# Reshaping an antibody interface on a PqqD family protein

The surface covered by this antibody Fv lay across the strands and neighbouring helices of its target, a PqqD family protein from Priestia. VH sat over a turn between the strands, while VL reached along a strand and onto the helices.

Target sequence: MKQFIRNQDMEAVQLDSEWVILNTEAYTVTKINELGGCCWSLLENPCTIPSLIKSLQTDYHIEDELSFEDMESFLSELIKYGLIDYAN

Starting Fv: VH: QVQLVQSGAEVKKPGSSVKVSCKASGGTLSDYVISWVRQAPGQGLEYLGYIVLINGFARYNQKFKGRVTITADKSTSTAYMELSSLRSEDTAVYYCARGGGIGTLDWGFDYWGQGTMVTVSS VL: DVVMTQSPLSLPVTLGQPASISCRSSQSNGKFNILAYLYWFQQRPGQSPRRLIYKVSNRDSGVPDRFSGSGSGTDFTLKISRVEAEDVGVYYCMQDLQNRFTFGQGTKLEIK

In silico complex, binder last:
């Protein structure tokens, strides 16, 4: 089961409900929405997609139905942009 | 006040290369993230890539990967864009513009060069 | 990849009347999103582009207050409250998504 973790050399600031992530090596700025920012916070430690969904529901009280496919797509974009990587 | 001054017009044959310069002035070296944008006659704007002048980090539009090279000479605060294997559809005005990188709060293309016409004809 | 779609592509306007240009991003709009910044540029005939609006709704210095930007998510609008003769030109939106820049096709504004 694939695990994901956020990369080093990131600085993050939460502004209102949005997150701004600075990659100081790649010189990029990435803005993500509130729910995406919750994922970013959880990825301080290695996580699987099922564990992320569970943590959003239990720790952030998200009642919405969260799709494995939506999470997978989002994490794939974060890998593409160099913000996270596989932990295993 | 930031100013961007580009090199003069070029006429090139298919298969050759062109290198356009963009000299930045009126700021500090850390103020210069230089982006390149082109515009074919009667067409819209198309992004090519950028460079951070202070350290030479460059990033490219995937469409032009392998044909575009963006470099810098920080001692003269000058960015260069080189396009290789020229074709007639590369005929365009090439602009440099400031912005689009980490370290600026005012994102995206606030100062533009005067443009450099590159004509590719046989 | 992201496509920015402007509407209309041609905009004839009577002098003194309002004008409105829309810009839509093709990026996905799900529960988890990477967000974009949106910009507007004006290109007068024979000139370099000039930035009008940065980060959706902020006017640049020296831009007349008849220009305003709005929008969120994937849908954005540039409005001109009263069109003047000097407003003739092509207007472009541009999306900045993680330092990946994409221009719309342009909207040609003309006085009819």
């Amino acid at each position: 089961m694939k695990q994901f973790i956020r990369n080093q050399d990131m600085e993050a600031v939460q502004l209102d409900s949005e997150w701004v992530i600075l990659n100081t090596e790649a010189y990029t700025v990435t803005k993500i929405n509130e729910l995406g920012g919750c994922c970013w916070s959880l990825l301080e430690n290695p996580c699987t997609i099922p564990s992320l969904i569970k943590s959003l529901q239990t720790d952030y009280h998200i009642e919405d139905e969260l799709s494995f496919e939506d999470m997978e797509s989002f994490l794939s974009e974060l890998i593409k942009y160099g913000l996270i990587d596989y932990a295993n | 006040q930031v100013q961007l001054v580009q090199s003069g017009a070029e006429v090139k044959k298919p298969g050759s290369s062109v290198k356009v310069s963009c000299k930045a002035s009126g700021g500090t070296l850390s103020d210069y993230v230089i982006s390149w944008v082109r515009q074919a006659p009667g067409q819209g704007l198309e992004y090519l890539g950028y460079i951070v002048l202070i350290n030479g980090f460059a990033r490219y539009n995937q469409k032009f990967k392998g044909r575009v090279t963006i470099t810098a000479d920080k001692s003269t605060s000058t960015a260069y864009m080189e396009l290789s294997s020229l074709r007639s559809e590369d005929t365009a005005v090439y602009y440099c513009a400031r912005g689009g990188g980490i370290g600026t709060l005012d994102w995206g293309f606030d100062y533009w060069g005067q443009g450099t016409m590159v004509t590719v004809s046989s | 990849d992201v496509v920015m779609t402007q509407s209309p592509l041609s905009l004839p306007v009577t002098l003194g009347q309002p004008a409105s240009i829309s810009c839509r991003s093709s990026q996905s709009n799900g529960k988890f999103n990477i967000l974009a910044y949106l910009y507007w540029f004006q290109q007068r005939p024979g000139q370099s582009p000039r930035r009008l609006i940065y980060k959706v709704s902020n006017r640049d210095s020296g831009v007349p207050d008849r220009f305003s930007g709005s929008g969120s998510g994937t849908d954005f609008t540039l409005k001109i409250s009263r069109v003047e003769a000097e407003d003739v030109g092509v207007y472009y939106c541009m999306q900045d998504l993680q330092n990946r820049f994409t221009f719309g096709q342009g909207t040609k504004l003309e006085i009819k």

Every structure and binding outcome here was computed, and none was measured in an experiment. Numbering runs sequentially along each chain, and antibody residues are marked VH or VL. Each mutant was made from, and compared with, the best design so far, called the reference.

## The light-chain loops and the target's strands

The mutant combining VH G101R with VL I34P/Y37H was a far poorer predicted binder than the starting design. In that design, VL I34 nestled against target I32, E77, L78 and Y81, VL Y37 lay against target K31, and VH G101 had no steady contact. The mutant could not be placed with confidence. Proline may have distorted CDR-L1, but its effect could not be separated from the others.

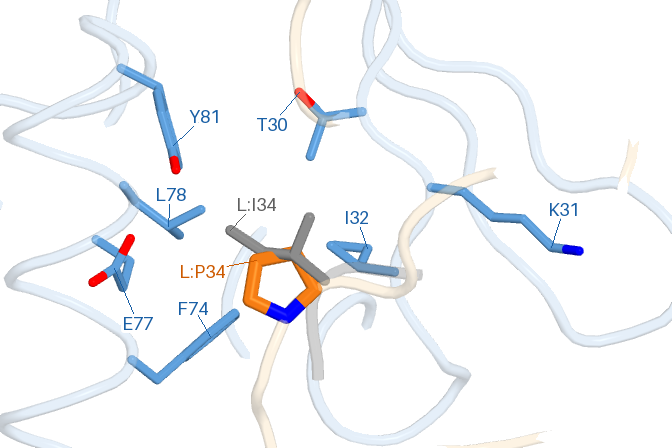
VL I34P, with the old side chain in gray, the new one in orange and target residues, including I32, E77, L78 and Y81, in blue. Here and below, any dashes link polar atoms that lie close in one sampled model; the text counts only contacts that most of the models share.

VH G101R with VL N33M/I34L ranked worse. The VH arginine found no steady partner. VL M33 kept the backbone-to-backbone hydrogen bond with target N33 but lost a further bond to it, and VL L34 reached target E77 and Y81 but no longer I32 or L78. The salt bridge from VL K31 to target D64 also disappeared. Leucine branches differently from isoleucine and may have fitted less snugly.

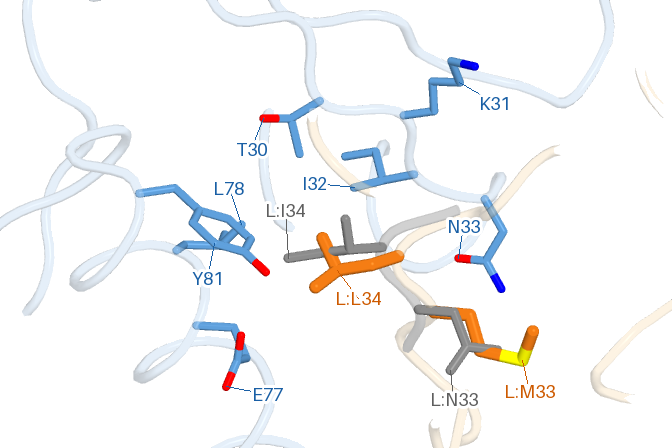
VL I34L and N33M beside target I32, N33, E77, L78 and Y81.

VH R59I/I102N with VL N99I was predicted to impair binding. VH position 59 lost only a glancing touch on target T28, but the polar VH N102 gave up packing against target L22 and Y27, a plausible cost. VL I99 still lay against target T28, although it could not supply the asparagine's hydrogen bond to the backbone of target V29.

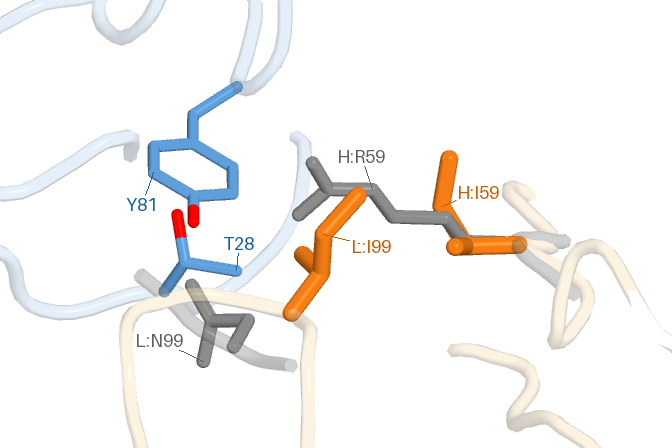
VL N99I and VH R59I with target T28 and Y81, the old binder laid onto the new pose.

VH F57N/I102F with VL R100L left predicted binding about the same, and the reference stayed. VH F102 added target T24 to the contacts with L22 and Y27. Meanwhile, VH N57 lost the former ring's packing against target A26 and Y27, and VL L100 only grazed target Y81, where the arginine had rested. Gains and losses may have cancelled.

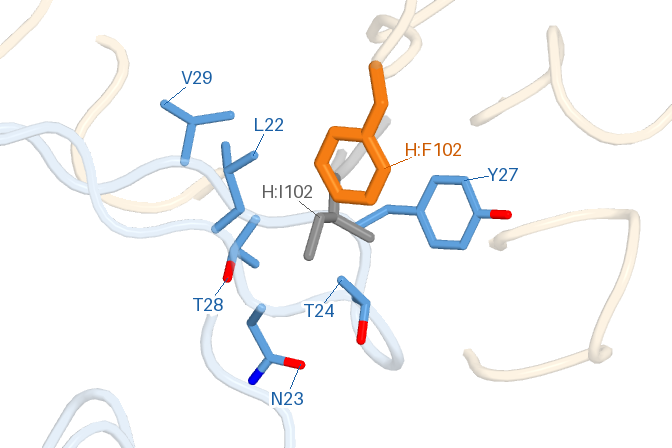
VH I102F near target L22, T24 and Y27, the old binder laid onto the new pose.

VH I102Y with VL L97W brought a large predicted loss. In the reference, VH I102 met target L22 and Y27, and VL L97 just brushed target Y81. No reliable pose emerged to explain the result. Because phenylalanine had been accommodated at VH 102, a ring there seemed a less likely cause than the added hydroxyl or the bulky VL tryptophan.

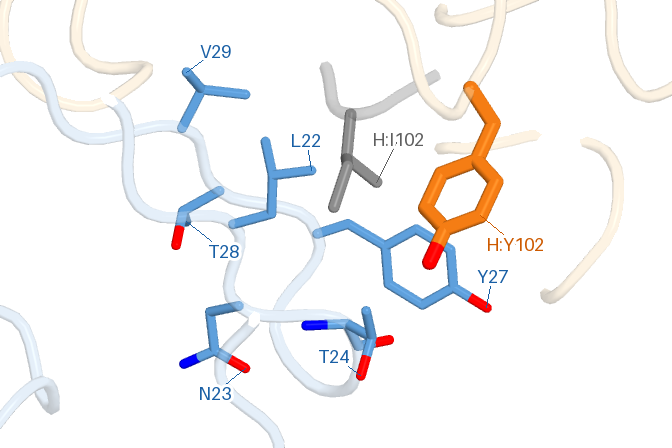
VH I102Y near target L22, T24 and Y27, the mutant laid onto the earlier design's pose.

VH F57Y with VL L35P ranked far worse. VH F57 had covered target A26 and Y27, while VL L35 had sat among target E18, K31, I32 and N33, pairing its backbone with that of target K31. The mutant's placement was uncertain. Proline lacks an amide hydrogen and restricts the backbone, so it may have broken that pairing, though it was not tested alone.

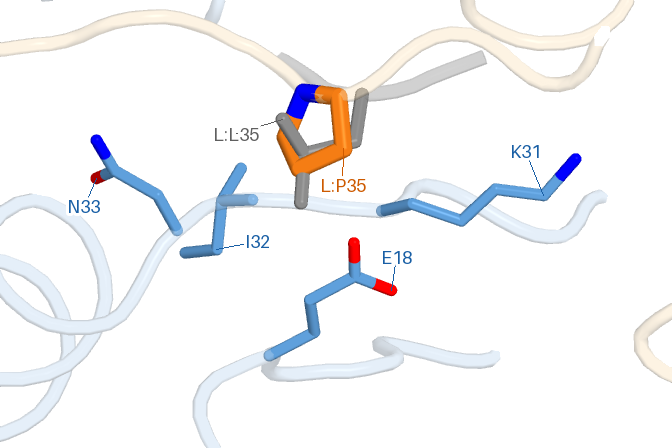
VL L35P beside target E18, K31, I32 and N33.

## The acidic rim and the surroundings of target Y81

VL K31S made little difference to predicted binding and was not kept. Serine lost the salt bridge to target D64, but its backbone held the hydrogen bond to target N33 and added one to D70. The salt bridge appeared dispensable, as charge pairs exposed to water often are.

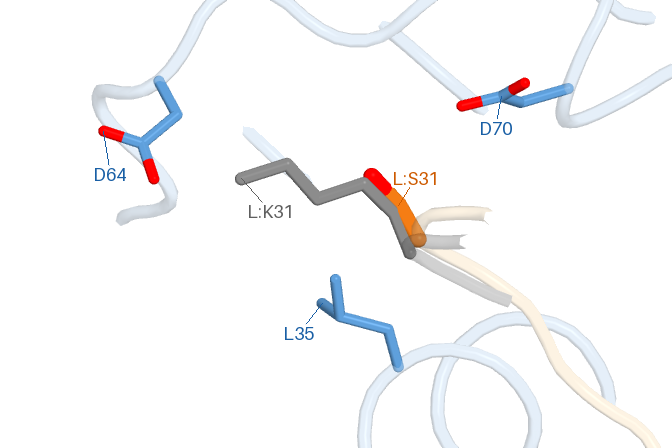
VL K31S near target L35, D64 and D70.

VH N55Y with VL Q98W gave a poorer predicted binder. VH Y55 stayed against target Y27 but lost its hydrogen bond. VL W98 spread over target T30, I32, F74, E77, L78 and Y81, giving up glutamine's hydrogen bonds to target T30 and the Y81 backbone. The pose shifted, and VH V52 and I102 came away from target Y27. Broader packing apparently did not repay these losses.

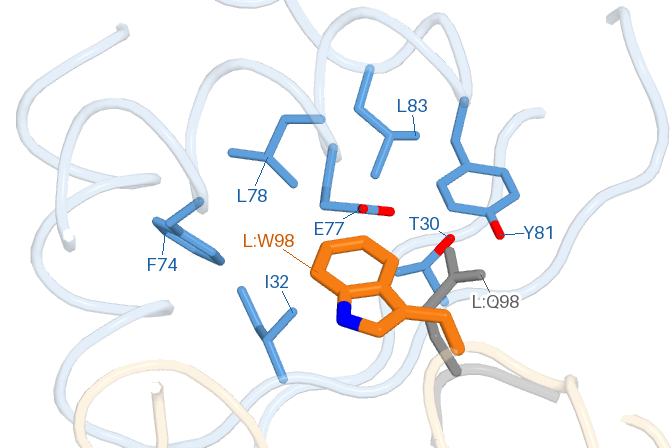
VL Q98W among target T30, I32, F74, L78 and Y81, the old binder laid onto the new pose.

VL N33R/L97I/N99A was predicted to improve binding and became the reference. VL I97 settled against target Y81, which leucine had only skimmed, and VL R33 preserved the backbone bonds to target N33. VL A99 still touched target T28 without bonding to V29, so that asparagine bond was evidently not essential. Elsewhere, VH V33 reached target Y27 and VL Q27 bonded to target E77. No single mutation could be credited.

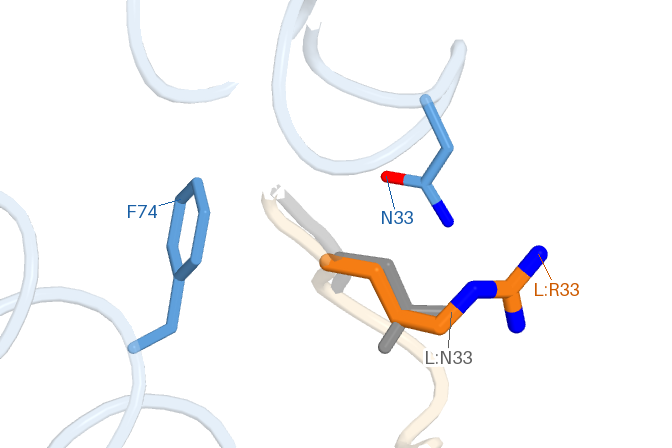
VL N33R beside target N33 and F74.

VH V33I with VL R33Q/R100L ranked worse than this new reference. VH I33 still met target Y27, VL L100 still met target Y81, and VL Q33 added packing to the backbone bonds with target N33. Nearby, VL Q98 traded its bond to the target Y81 backbone for bonds to target T28 and T30. These contacts did not explain the loss.

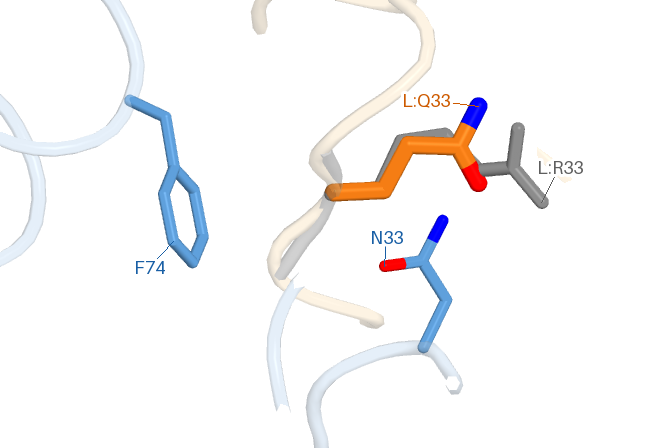
VL R33Q beside target N33 and F74.

VL K31S, now on the updated reference, ranked about level and was not carried forward. The lysine's hydrogen bond to the backbone of target E65 disappeared, while the backbone bond to target N33 survived. In both backgrounds, this side chain seemed to contribute little.

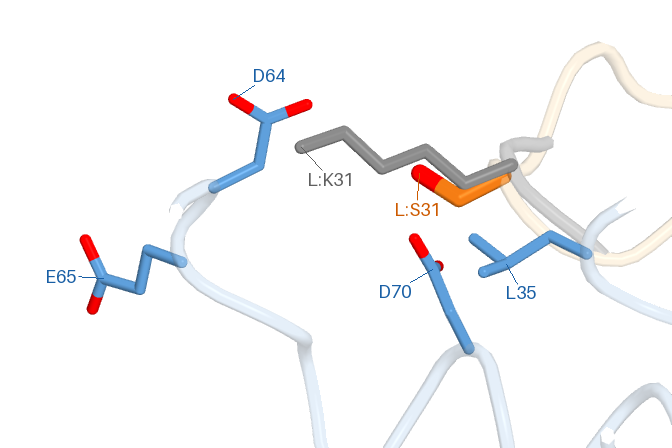
VL K31S near target L35, D64, E65 and D70.

## The patch around target Y27 and the helical face

VH W107F produced a predicted gain and became the reference. Tryptophan had touched target V29 in the starting design but had no steady contact by this stage. Phenylalanine lay against target Y27, T28 and V29, suggesting that the smaller ring sat better on the strand. VL Q98 also exchanged its bond to the target Y81 backbone for bonds to target T28 and the I21 backbone. As the only mutation, VH W107F could take the credit.

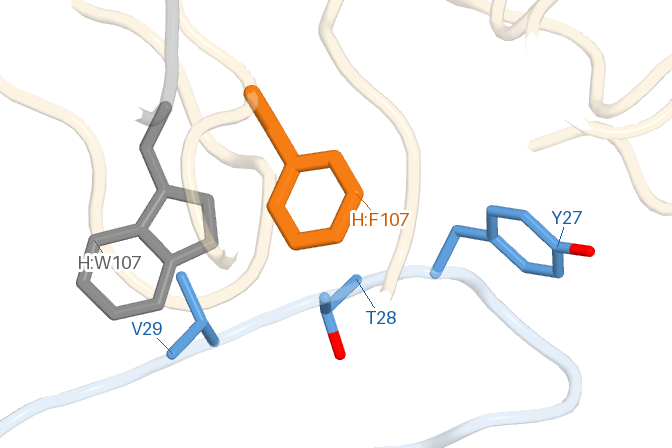
VH W107F beside target Y27, T28 and V29.

VL S28G/F32G was predicted to impair binding severely. VL S28 had hydrogen-bonded to target E77, and VL F32 had occupied a largely hydrophobic site formed by target L35, C39, L56, D70, M71 and F74. No dependable pose remained. Emptying that site was a likely cause, although the lost serine bond and a floppier loop could also have contributed.

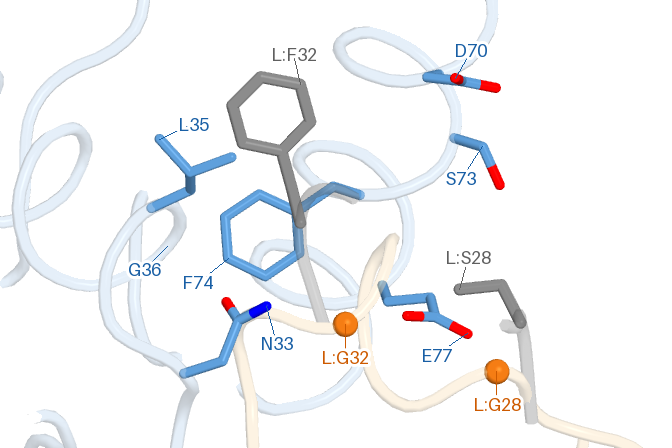
VL F32G and S28G near target L35, D70, F74 and E77, the mutant laid onto the earlier design's pose.

VH S30F with VL R33Q was a better predicted binder, and both mutations were carried forward. VH F30 made no steady contact, where serine had lightly touched target Y27. VL Q33 kept the backbone bonds to target N33 and packed against it too. VH I102 gained target L22 and VL I34 gained target F74, while VL S28 lost its bonds to target E77. Since VL R33Q had also appeared in a poorer mutant, the source of the gain remained unclear.

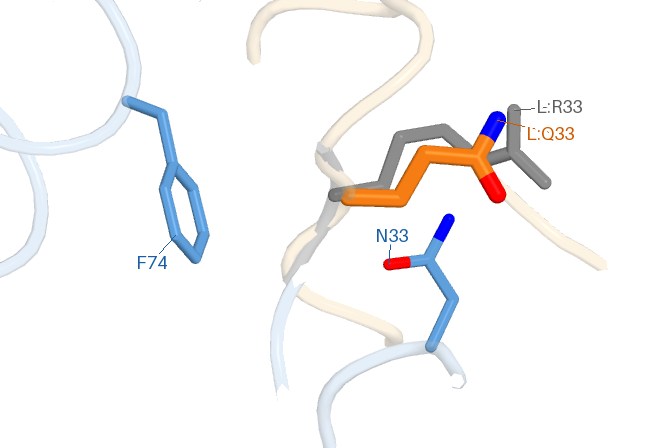
VL R33Q with target N33 and F74.

## Around target V29 and the strand–helix junction

VL D96N was neutral for predicted binding and was not adopted. Both side chains made only marginal contact with target V29, so the charge seemed unimportant there. Contacts lost elsewhere, including the bond from VL Q27 to target Y81, carried no evident cost.

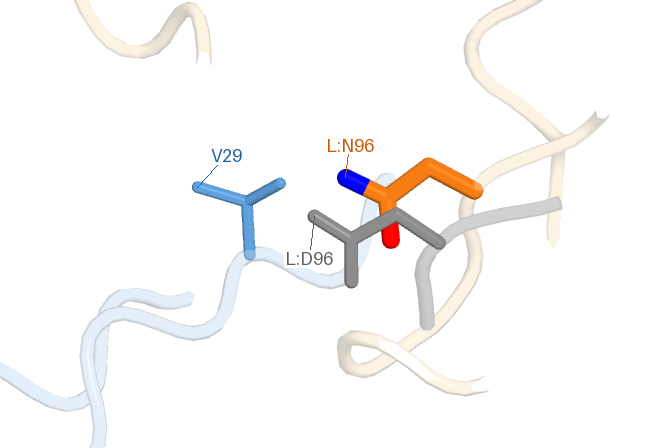
VL D96N near target V29.

VH I102V/F107K with VL I97L ranked far worse. VH V102 kept target Y27 but lost L22 and T24, VH K107 kept target V29 but lost Y27 and T28, and VL L97 scarcely reached target Y81. The backbone pairing between VL Q98 and target V29 also broke. Every mutation thinned the packing, which probably explained the drop, though their shares were unknown.

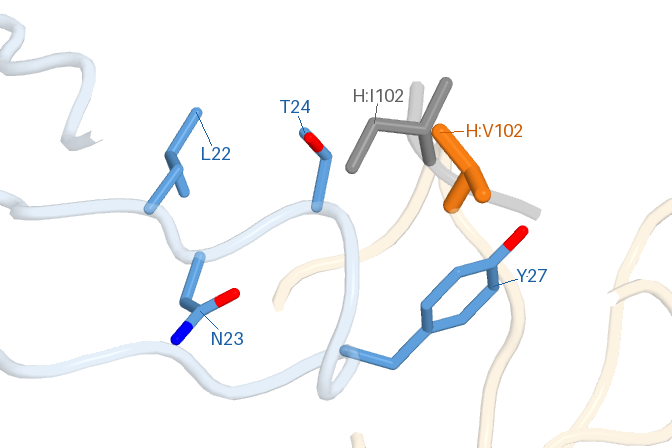
VH I102V beside target L22, T24 and Y27.

VL I34W caused a large predicted loss. Tryptophan retained isoleucine's contacts with target F74, E77, L78 and Y81 and added T30, I32 and L83, so lost packing was not the explanation. The large ring may have crowded a site shared with VL Q98. Touching more of the target did not mean fitting it better.

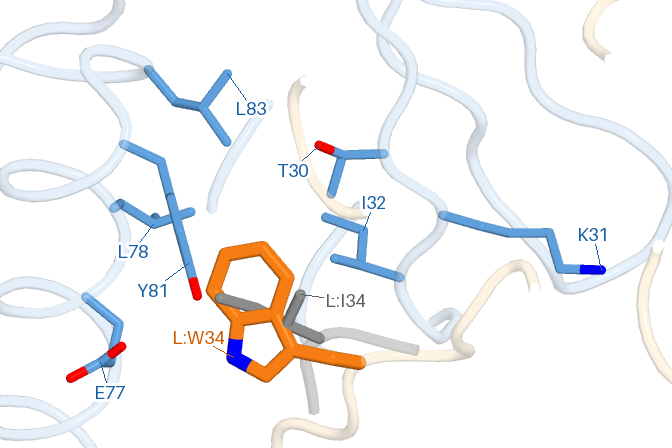
VL I34W among target T30, I32, E77, L78, Y81 and L83.

## The whole interface

The best design carried VH S30F/W107F and VL N33Q/L97I/N99A. It was a far better predicted binder than the starting Fv, and its interface was modelled with confidence.

Final Fv: VH: QVQLVQSGAEVKKPGSSVKVSCKASGGTLFDYVISWVRQAPGQGLEYLGYIVLINGFARYNQKFKGRVTITADKSTSTAYMELSSLRSEDTAVYYCARGGGIGTLDFGFDYWGQGTMVTVSS VL: DVVMTQSPLSLPVTLGQPASISCRSSQSNGKFQILAYLYWFQQRPGQSPRRLIYKVSNRDSGVPDRFSGSGSGTDFTLKISRVEAEDVGVYYCMQDIQARFTFGQGTKLEIK

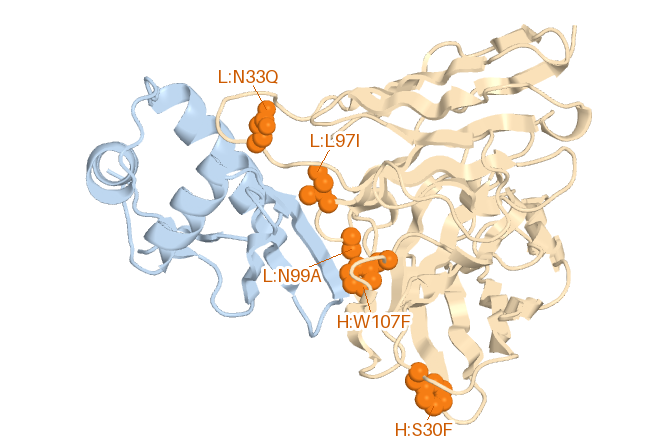
The final complex, with the target in pale blue, the binder in pale orange and side chains that differ from the start as orange spheres.

The predictions favored a binder whose CDR-L1 placed an aromatic ring, VL F32, among the target's helices and a compact hydrophobic residue, VL I34, beside target L78 and Y81. The backbones at VL 33 and 35 paired with target N33 and K31. In CDR-L3, the favored combination was isoleucine at VL 97 against target Y81, a hydrogen-bonding glutamine at VL 98 and a small residue at VL 99. Around target Y27, the better designs had a hydrophobic side chain at VH 102 long enough to reach target L22, and phenylalanine at VH 107, the only gain traced to a single mutation.

The charges at VL 31 and 96 mattered little. The predictions clearly disfavored tryptophan at VL 34. On the less certain evidence of combined mutations, they also argued against proline or glycine at the CDR-L1 contact positions, tryptophan at VL 97 or 98, and polar or charged replacements at VH 102 and 107.